# Shaping a minibinder against a halobacterial output domain

The target is a halobacterial output domain-containing protein from the Haloferacales, possibly a single domain of it. Its binding site combines a helical face, a loop rich in glycine and aspartate, and a strand.

Target sequence: MTNSKVRDGRVAAQIQRTHVGGYQTSCGTEKPSTAVVLAVAKIIGTDPLALPQLAGTIDPDALDSIITNGDGDAQVTFGYASCDITVTNDKEIRIITNSE

Starting sequence of the 75-residue binder: SFIIDKIVKLVKKEKKKKGKYIKMDYYPEKGYLRIIQKDKDGKPVLEIRLNLNSFSKKTLEKIKKAIEKMLKKNN

Predicted starting complex, target first:
């Protein structure tokens, strides 16, 4: 896992658990839509390609546009892959798993 | 594109409506508008919060006009 001792820096910027079944992370350099899929995959422990397509749940381009639009602050909460996802315009992602 | 158009794209209303309703709540003390889509059992399936204090006056006027048009259509 951290053989991923990749370079000189073990980057531990990861998903942080906040409560039982609750997680928080950031988009980093990814679009919000991509970051959601990647975060859920990591939390569930599966390949991102094995998850349902986000487009089957909500419009990913619309999600990205609302969150990254500079005209005002917005927050979007929706269900995806049996999780409740909240994305805010400061690039924070909160995930609540329903299996707990 | 205009924020209302983006919100409409997020709301999956085109044909799947399992009794879904959109509810809008305005919270003046906190300055935000909350838009909620619920399924037929009353469970929230989509929530959008807009911090209206963070929007330009021009954008707020567009939102106001869009809402007024919707009210006329629903009468």
């Amino acid at each position: 896992m951290t053989n991923s001792k990749v370079r000189d820096g073990r980057v531990a910027a990861q998903i942080q658990r906040t409560h039982v079944g609750g997680y928080q992370t950031s988009c980093g350099t990814e679009k919000p839509s991509t970051a959601v899929v990647l975060a859920v995959a990591k939390i569930i422990g599966t390949d991102p390609l094995a998850l349902p397509q986000l487009a089957g749940t909500i419009d990913p381009d619309a999600l990205d546009s609302i969150i990254t639009n500079g005209d005002g602050d917005a927050q979007v909460t929706f269900g995806y892959a049996s999780c409740d996802i909240t994305v805010t315009n400061d690039k924070e992602i909160r995930i609540i798993t329903n299996s707990e | 594109s205009f924020i209302i158009d983006k919100i409409v794209k997020l709301v999956k209303k085109e044909k799947k409506k399992k009794g879904k309703y959109i509810k809008m709540d305005y919270y003046p003390e906190k300055g935000y508008l909350r838009i909620i889509q619920k399924d037929k059992d009353g469970k929230p399936v989509l929530e959008i919060r807009l911090n209206l204090n963070s929007f330009s006056k021009k954008t707020l006027e567009k939102i106001k006009k869009a809402i007024e048009k919707m009210l006329k259509k629903n009468n």

All structures and binding outcomes here are computed, not measured.

Initially, the binder's third strand pairs with target Asp73, Gln75 and Thr77 through backbone hydrogen bonds. Its first helix meets the helical face, while binder Ser54, Phe55 and Thr59 touch the loop. Each variant mutates the working design, the best binder so far, and is compared with it.

## The strand and adjoining loop

Determine whether binding rises after p.Val45Thr.

Prediction: No, it stays flat. Both side chains only graze target Thr77, Phe78 and Gly79, so adding a hydroxyl at this third-strand position probably matters little.

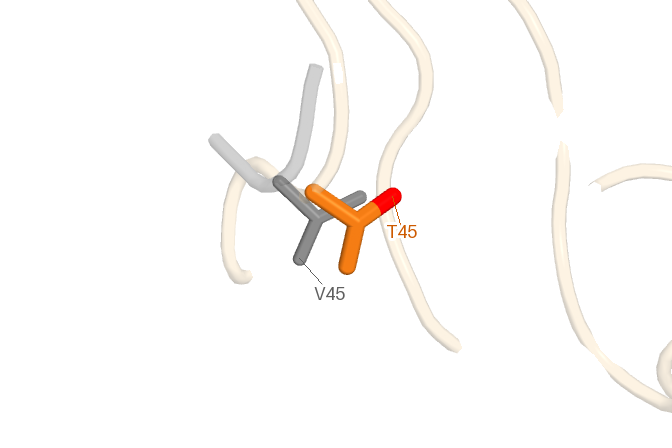
Close-up of p.Val45Thr, with the old side chain gray and the new orange; target residues, blue in these close-ups, are too distant to appear. Each close-up shows one of several predicted models, with close polar atoms joined by dashes; only those that persist from model to model count as bonds in the text.

Were the binder to carry p.Thr59Asp and p.Ile63Leu, how would it fare?

Prediction: Likely on par with the working design. In the second helix, binder Thr59 hydrogen-bonds to target Asp71, whereas aspartate puts a like charge beside it, at no evident net cost. Binder residue 63 makes no steady contact either way.

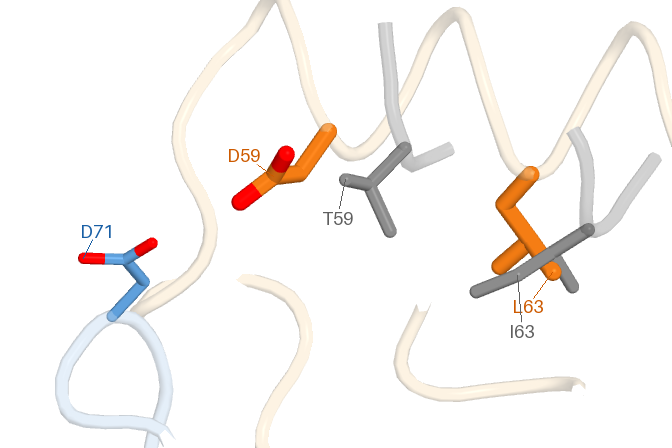
Close-up of p.Thr59Asp and p.Ile63Leu with target Asp71.

Is the p.Ser54Asp variant an improvement?

Prediction: No, it is a step backward. The binder's loop serine packs against target Gly72 and Asp73 and hydrogen-bonds to the latter's backbone. Aspartate loses that bond and brings negative charge near Asp73, and both changes plausibly hurt.

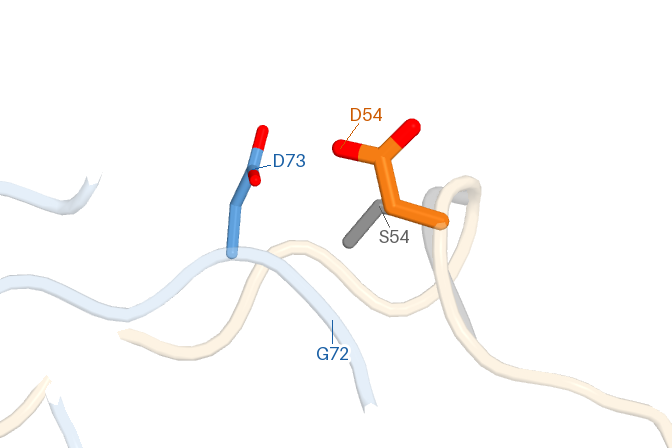
Close-up of p.Ser54Asp with target Gly72 and Asp73.

Determine whether binding rises after p.Arg49Phe.

Prediction: No, it holds level. Packing against target Gln75 disappears, but the backbone bond to it survives, and binder Ile48 now meets target Val76. This strand position seems to contribute mainly through its backbone.

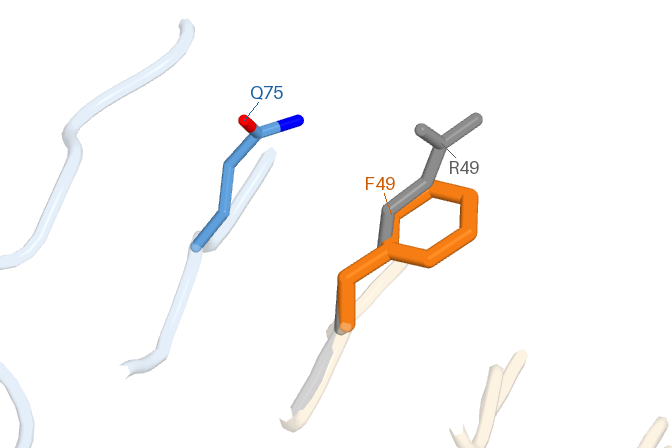
Close-up of p.Arg49Phe with target Gln75.

## The helices and neighboring strand

How would a binder carrying p.Lys6Ile and p.Leu50His fare?

Prediction: Likely far worse. Binder Lys6, in the first helix, hydrogen-bonds to target Ser65 and touches Ile66, while the strand's Leu50 rests on target Ala74. The variant cannot be placed on the target with confidence. Isoleucine lacks lysine's amine and histidine is more polar than leucine, so either could be responsible.

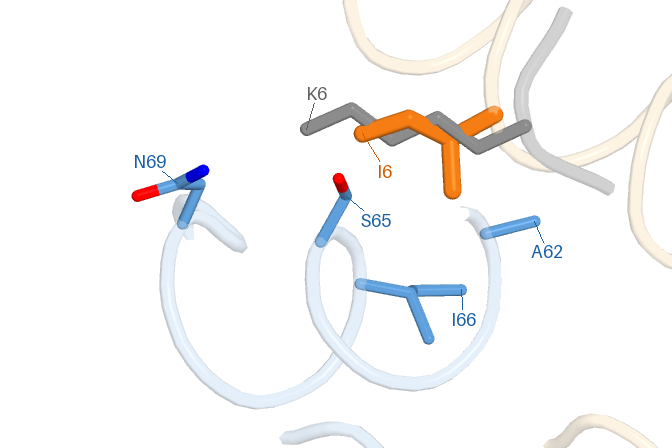
Close-up of p.Lys6Ile with target Ala62, Ser65, Ile66 and Asn69.

Does p.Lys57Glu improve on the working design?

Prediction: Yes, greatly, and it becomes the working design. Neither side chain at this second-helix position steadily touches the target, but the binder repositions. Its Lys6 leaves target Ser65 and Ile66, its Phe55 reaches target Gly70, its Thr59 bonds to the backbone of target Asn69, and its Ala66 meets target Ala62. The contacts do not reveal why reversing this charge causes the move.

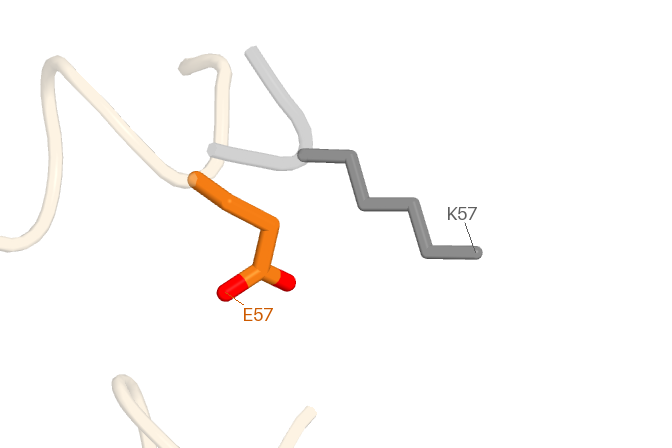
Close-up of p.Lys57Glu, with the old binder overlaid on the new pose and no target residue in range.

Determine whether binding rises after p.Ile48Met.

Prediction: No, it stays flat. The strand's isoleucine brushes target Ile66 and Gln75, while flexible methionine packs on target Val76. Binder Ile63 gains contact with target Ile66, but binder Thr59 loses its bond to target Asn69, perhaps canceling the gains.

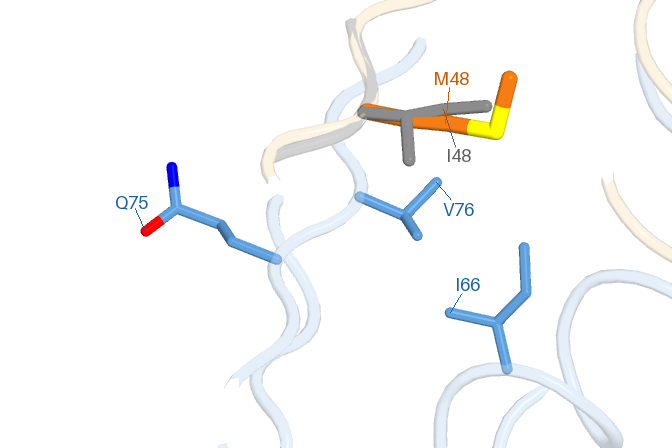
Close-up of p.Ile48Met with target Ile66, Gln75 and Val76.

With p.Phe55Gln and p.Asn75Tyr, how would the binder fare?

Prediction: Likely about the same. Binder Phe55 covers target Gly70, Gly72 and Asp73; glutamine touches Asp71 instead. At the binder's tip, Tyr75 bonds to the backbone of target Thr57, where asparagine has no steady contact. New packing appears elsewhere, but binder Asn51 and Thr59 lose hydrogen bonds, suggesting an even trade.

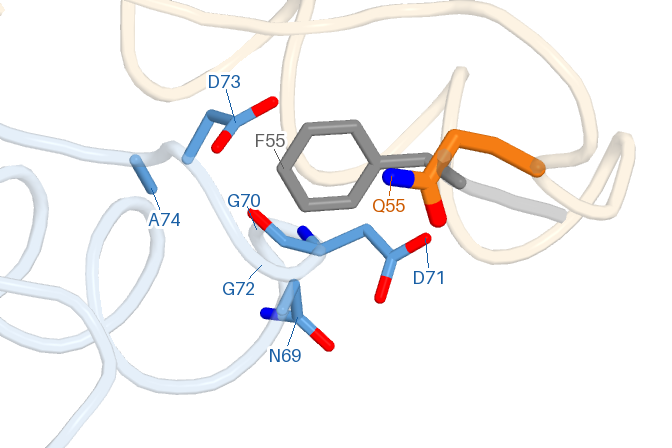
Close-up of p.Phe55Gln with the target stretch from Asn69 to Ala74.

Is the variant combining p.Ser54Met and p.Met70Tyr an improvement?

Prediction: No, it is a large step backward. Methionine at binder position 54 cannot replace serine's bond to the target Asp73 backbone. Binder Met70, in the second helix, lies against nonpolar target Ile58, Ala62, Leu63 and Ile66, whereas the stiffer tyrosine holds no steady contact. The pose shifts, and either loss could contribute.

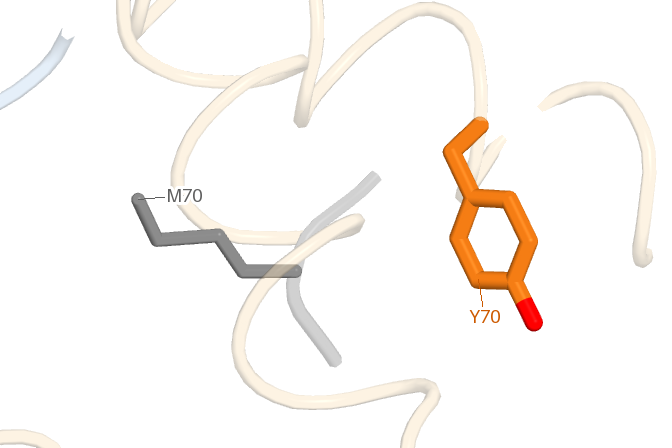
Close-up of p.Met70Tyr, with the old binder overlaid on the new pose and no target residue in range.

Determine whether binding rises after p.Ile48Phe.

Prediction: No, it falls. The ring packs on target Ile66 and Val76, more than isoleucine manages, but binder Phe55, Thr59 and Lys73 lose contacts with target Gly70, Asn69 and Gly56, respectively. Since methionine is tolerated, rigid bulk may be the problem.

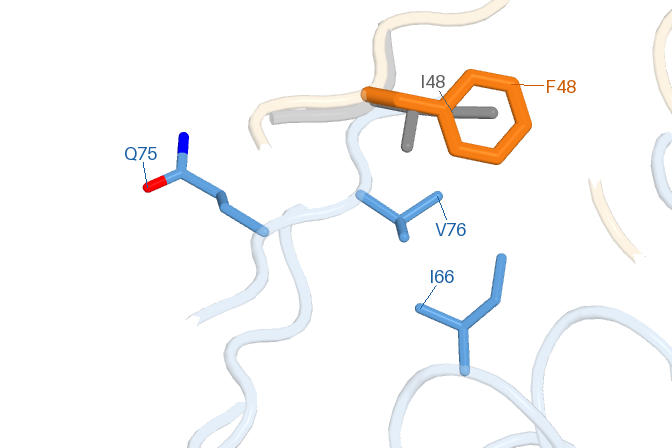
Close-up of p.Ile48Phe with target Ile66, Gln75 and Val76.

## Along the second helix

Were the binder to carry p.Thr59Asp and p.Ile63Leu alongside Glu57, how would it fare?

Prediction: Likely better, so both mutations join the working design. Binder Thr59 bonds to the backbone of target Asn69; aspartate packs on that residue and bonds to it through its own backbone. Binder Leu63 reaches target Ile66, which isoleucine does not steadily touch. Binder Lys69 also gains a salt bridge with target Asp59, though some packing is lost elsewhere. Neither mutation can be credited alone, and the pair's earlier neutrality suggests that its value depends on the pose.

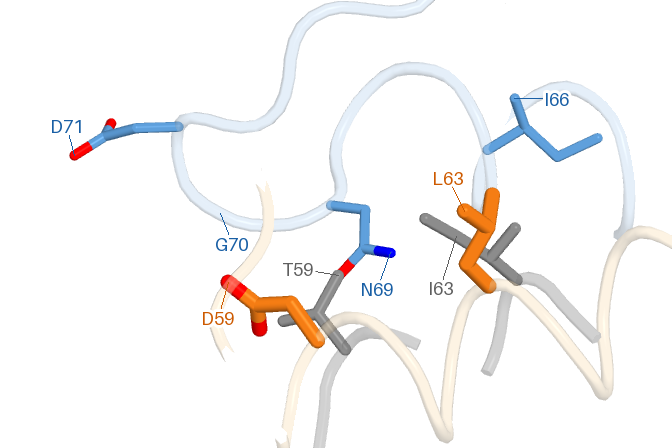
Close-up of p.Thr59Asp and p.Ile63Leu with target Ile66, Asn69, Gly70 and Asp71.

Do p.Asp59His and p.Lys69Ile together make an improvement?

Prediction: No, they are a major setback. Binder His59 gives up target Asn69 and only skims Asp71. Uncharged binder Ile69 loses lysine's salt bridge to target Asp59 and its packing on Ala62. The pose shifts, plausibly because two anchors of this helix vanish together.

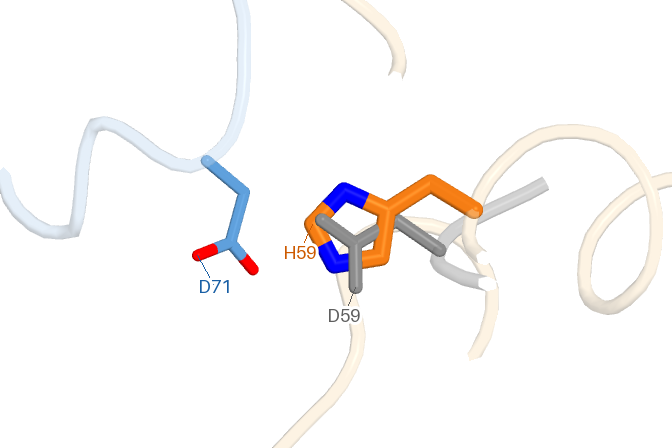
Close-up of p.Asp59His with target Asp71, the old binder overlaid on the new pose.

Determine whether binding rises after p.Lys69His and p.Lys73Tyr.

Prediction: No, it falls sharply. Besides the salt bridge from binder Lys69, the variant loses binder Lys73's bond to the target Ala55 backbone and its packing on target Ile58 and Asp59. Neither ring keeps steady contact as the pose moves. Long, positive side chains probably suit this acidic spot, although neither lysine is tested alone.

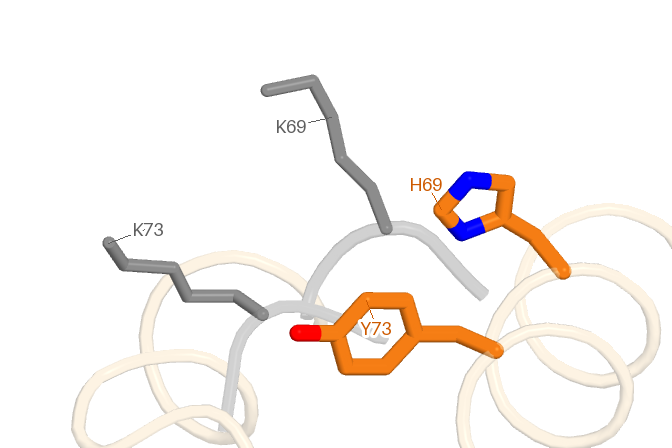
Close-up of p.Lys73Tyr and p.Lys69His, with the old binder overlaid on the new pose and no target residue in range.

## Where strand meets loop

How would the binder fare with p.Ser54Gln?

Prediction: Likely far worse. Glutamine still packs on target Gly72 and Asp73 but loses the bond to the Asp73 backbone, and the shifted binder releases target Asn69. Aspartate, methionine and glutamine all lose this bond, suggesting that serine's short hydroxyl side chain is what fits.

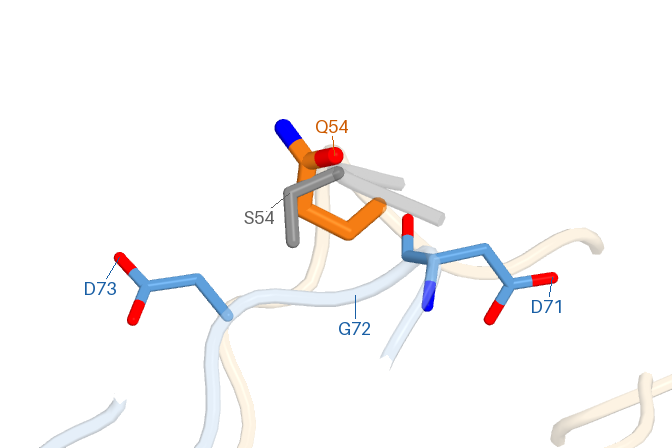
Close-up of p.Ser54Gln with target Asp71, Gly72 and Asp73.

Is the p.Val45Leu and p.Asn51Ala variant an improvement?

Prediction: No, it is a long step back. Binder residue 45 still grazes target Thr77 through Gly79, and binder residue 51 keeps its backbone bond with target Asp73. Yet the pose shifts, and binder Phe55 and Asp59 leave target Asn69. The mutated residues' contacts do not explain this.

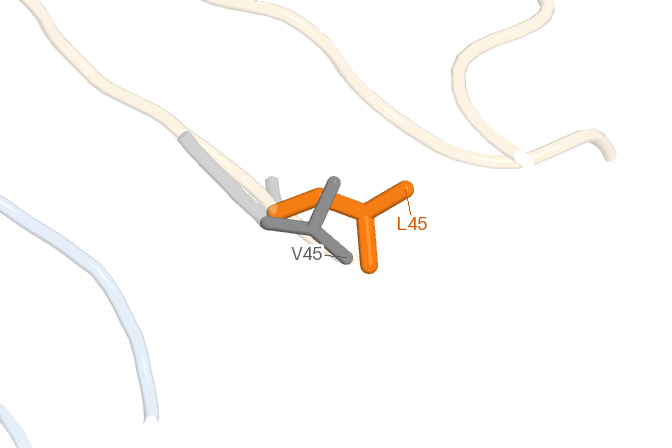
Close-up of p.Val45Leu, with no target residue in range.

Determine whether binding rises after p.Asn51Tyr.

Prediction: No, it drops steeply. Tyrosine keeps the backbone bond, adds packing on target Asp73 and Ala74, and hydrogen-bonds to target Gln75. However, the binder shifts and again loses target Asn69. Local gains apparently cannot repay a disturbed overall fit.

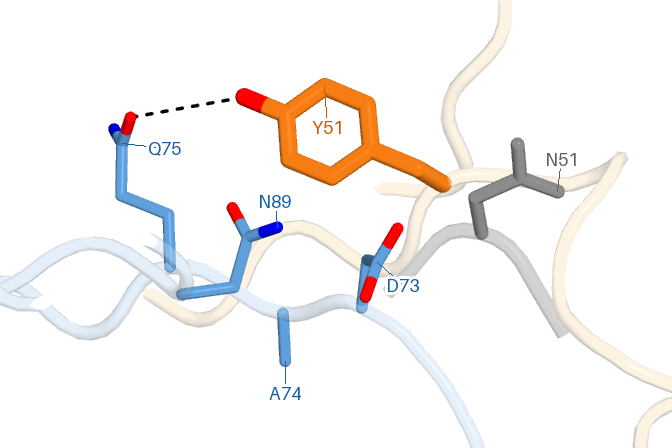
Close-up of p.Asn51Tyr with target Asp73, Ala74, Gln75 and Asn89.

Were the binder to carry p.Val45Tyr and p.Ala66Phe, how would it fare?

Prediction: Likely much worse. Binder Tyr45, like valine, only brushes the target strand. Binder Ala66 sits against target Ser65 and Ile66, while phenylalanine makes no steady contact in a shifted pose. Crowding between the helices is plausible, but the tyrosine's role cannot be excluded.

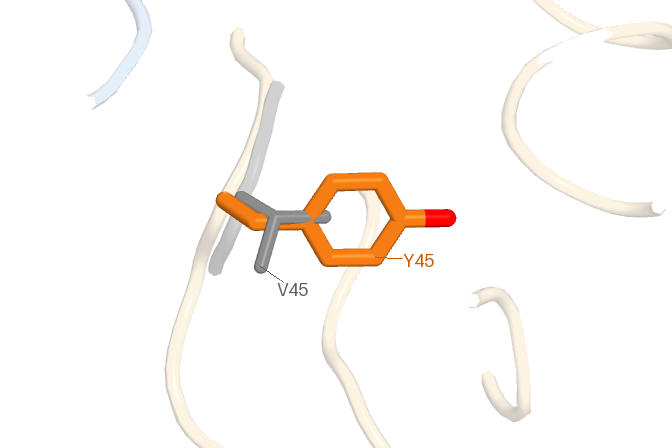
Close-up of p.Val45Tyr, with no target residue in range.

## The interface as a whole

The best design carries p.Lys57Glu, p.Thr59Asp and p.Ile63Leu. It is predicted to bind far better than the start, with a confidently modelled interface.

Final sequence: SFIIDKIVKLVKKEKKKKGKYIKMDYYPEKGYLRIIQKDKDGKPVLEIRLNLNSFSEKDLEKLKKAIEKMLKKNN

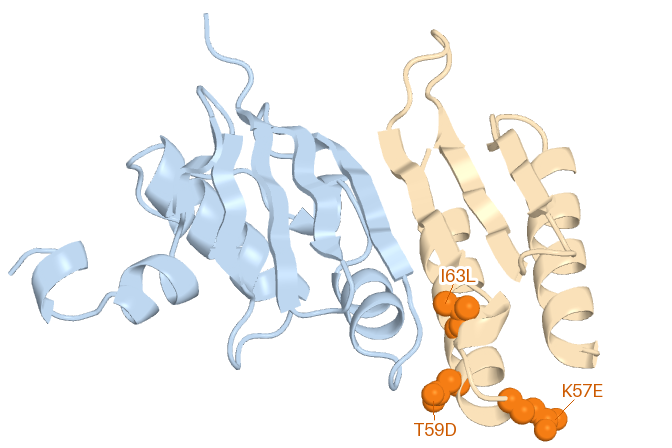
The final complex, with the target pale blue, the binder pale orange and the mutated side chains as orange spheres.

The predictions favor a binder whose Glu47, Arg49 and Asn51 pair backbones with target Thr77, Gln75 and Asp73, with Leu50 against target Ala74. At the loop, they favor a small hydroxyl side chain, binder Ser54, for the target Asp73 backbone, with binder Phe55 and Asp59 against target Asn69.

On the helical face, they favor nonpolar side chains: binder Leu63 and small Ala66 against target Ile66, and flexible Met70 against target Ala62 and Leu63. Positive binder Lys69 and Lys73 flank target Asp59. Much of this evidence comes from paired mutations, while binder Glu57 helps without steady contact.

The predictions argue against enlarging binder residue 54, placing aromatic bulk at binder positions 48 or 51, and, less certainly, adding rings at 66 or 70 or replacing those two lysines. Extra local contacts appear worthwhile only when the second helix stays seated on the target.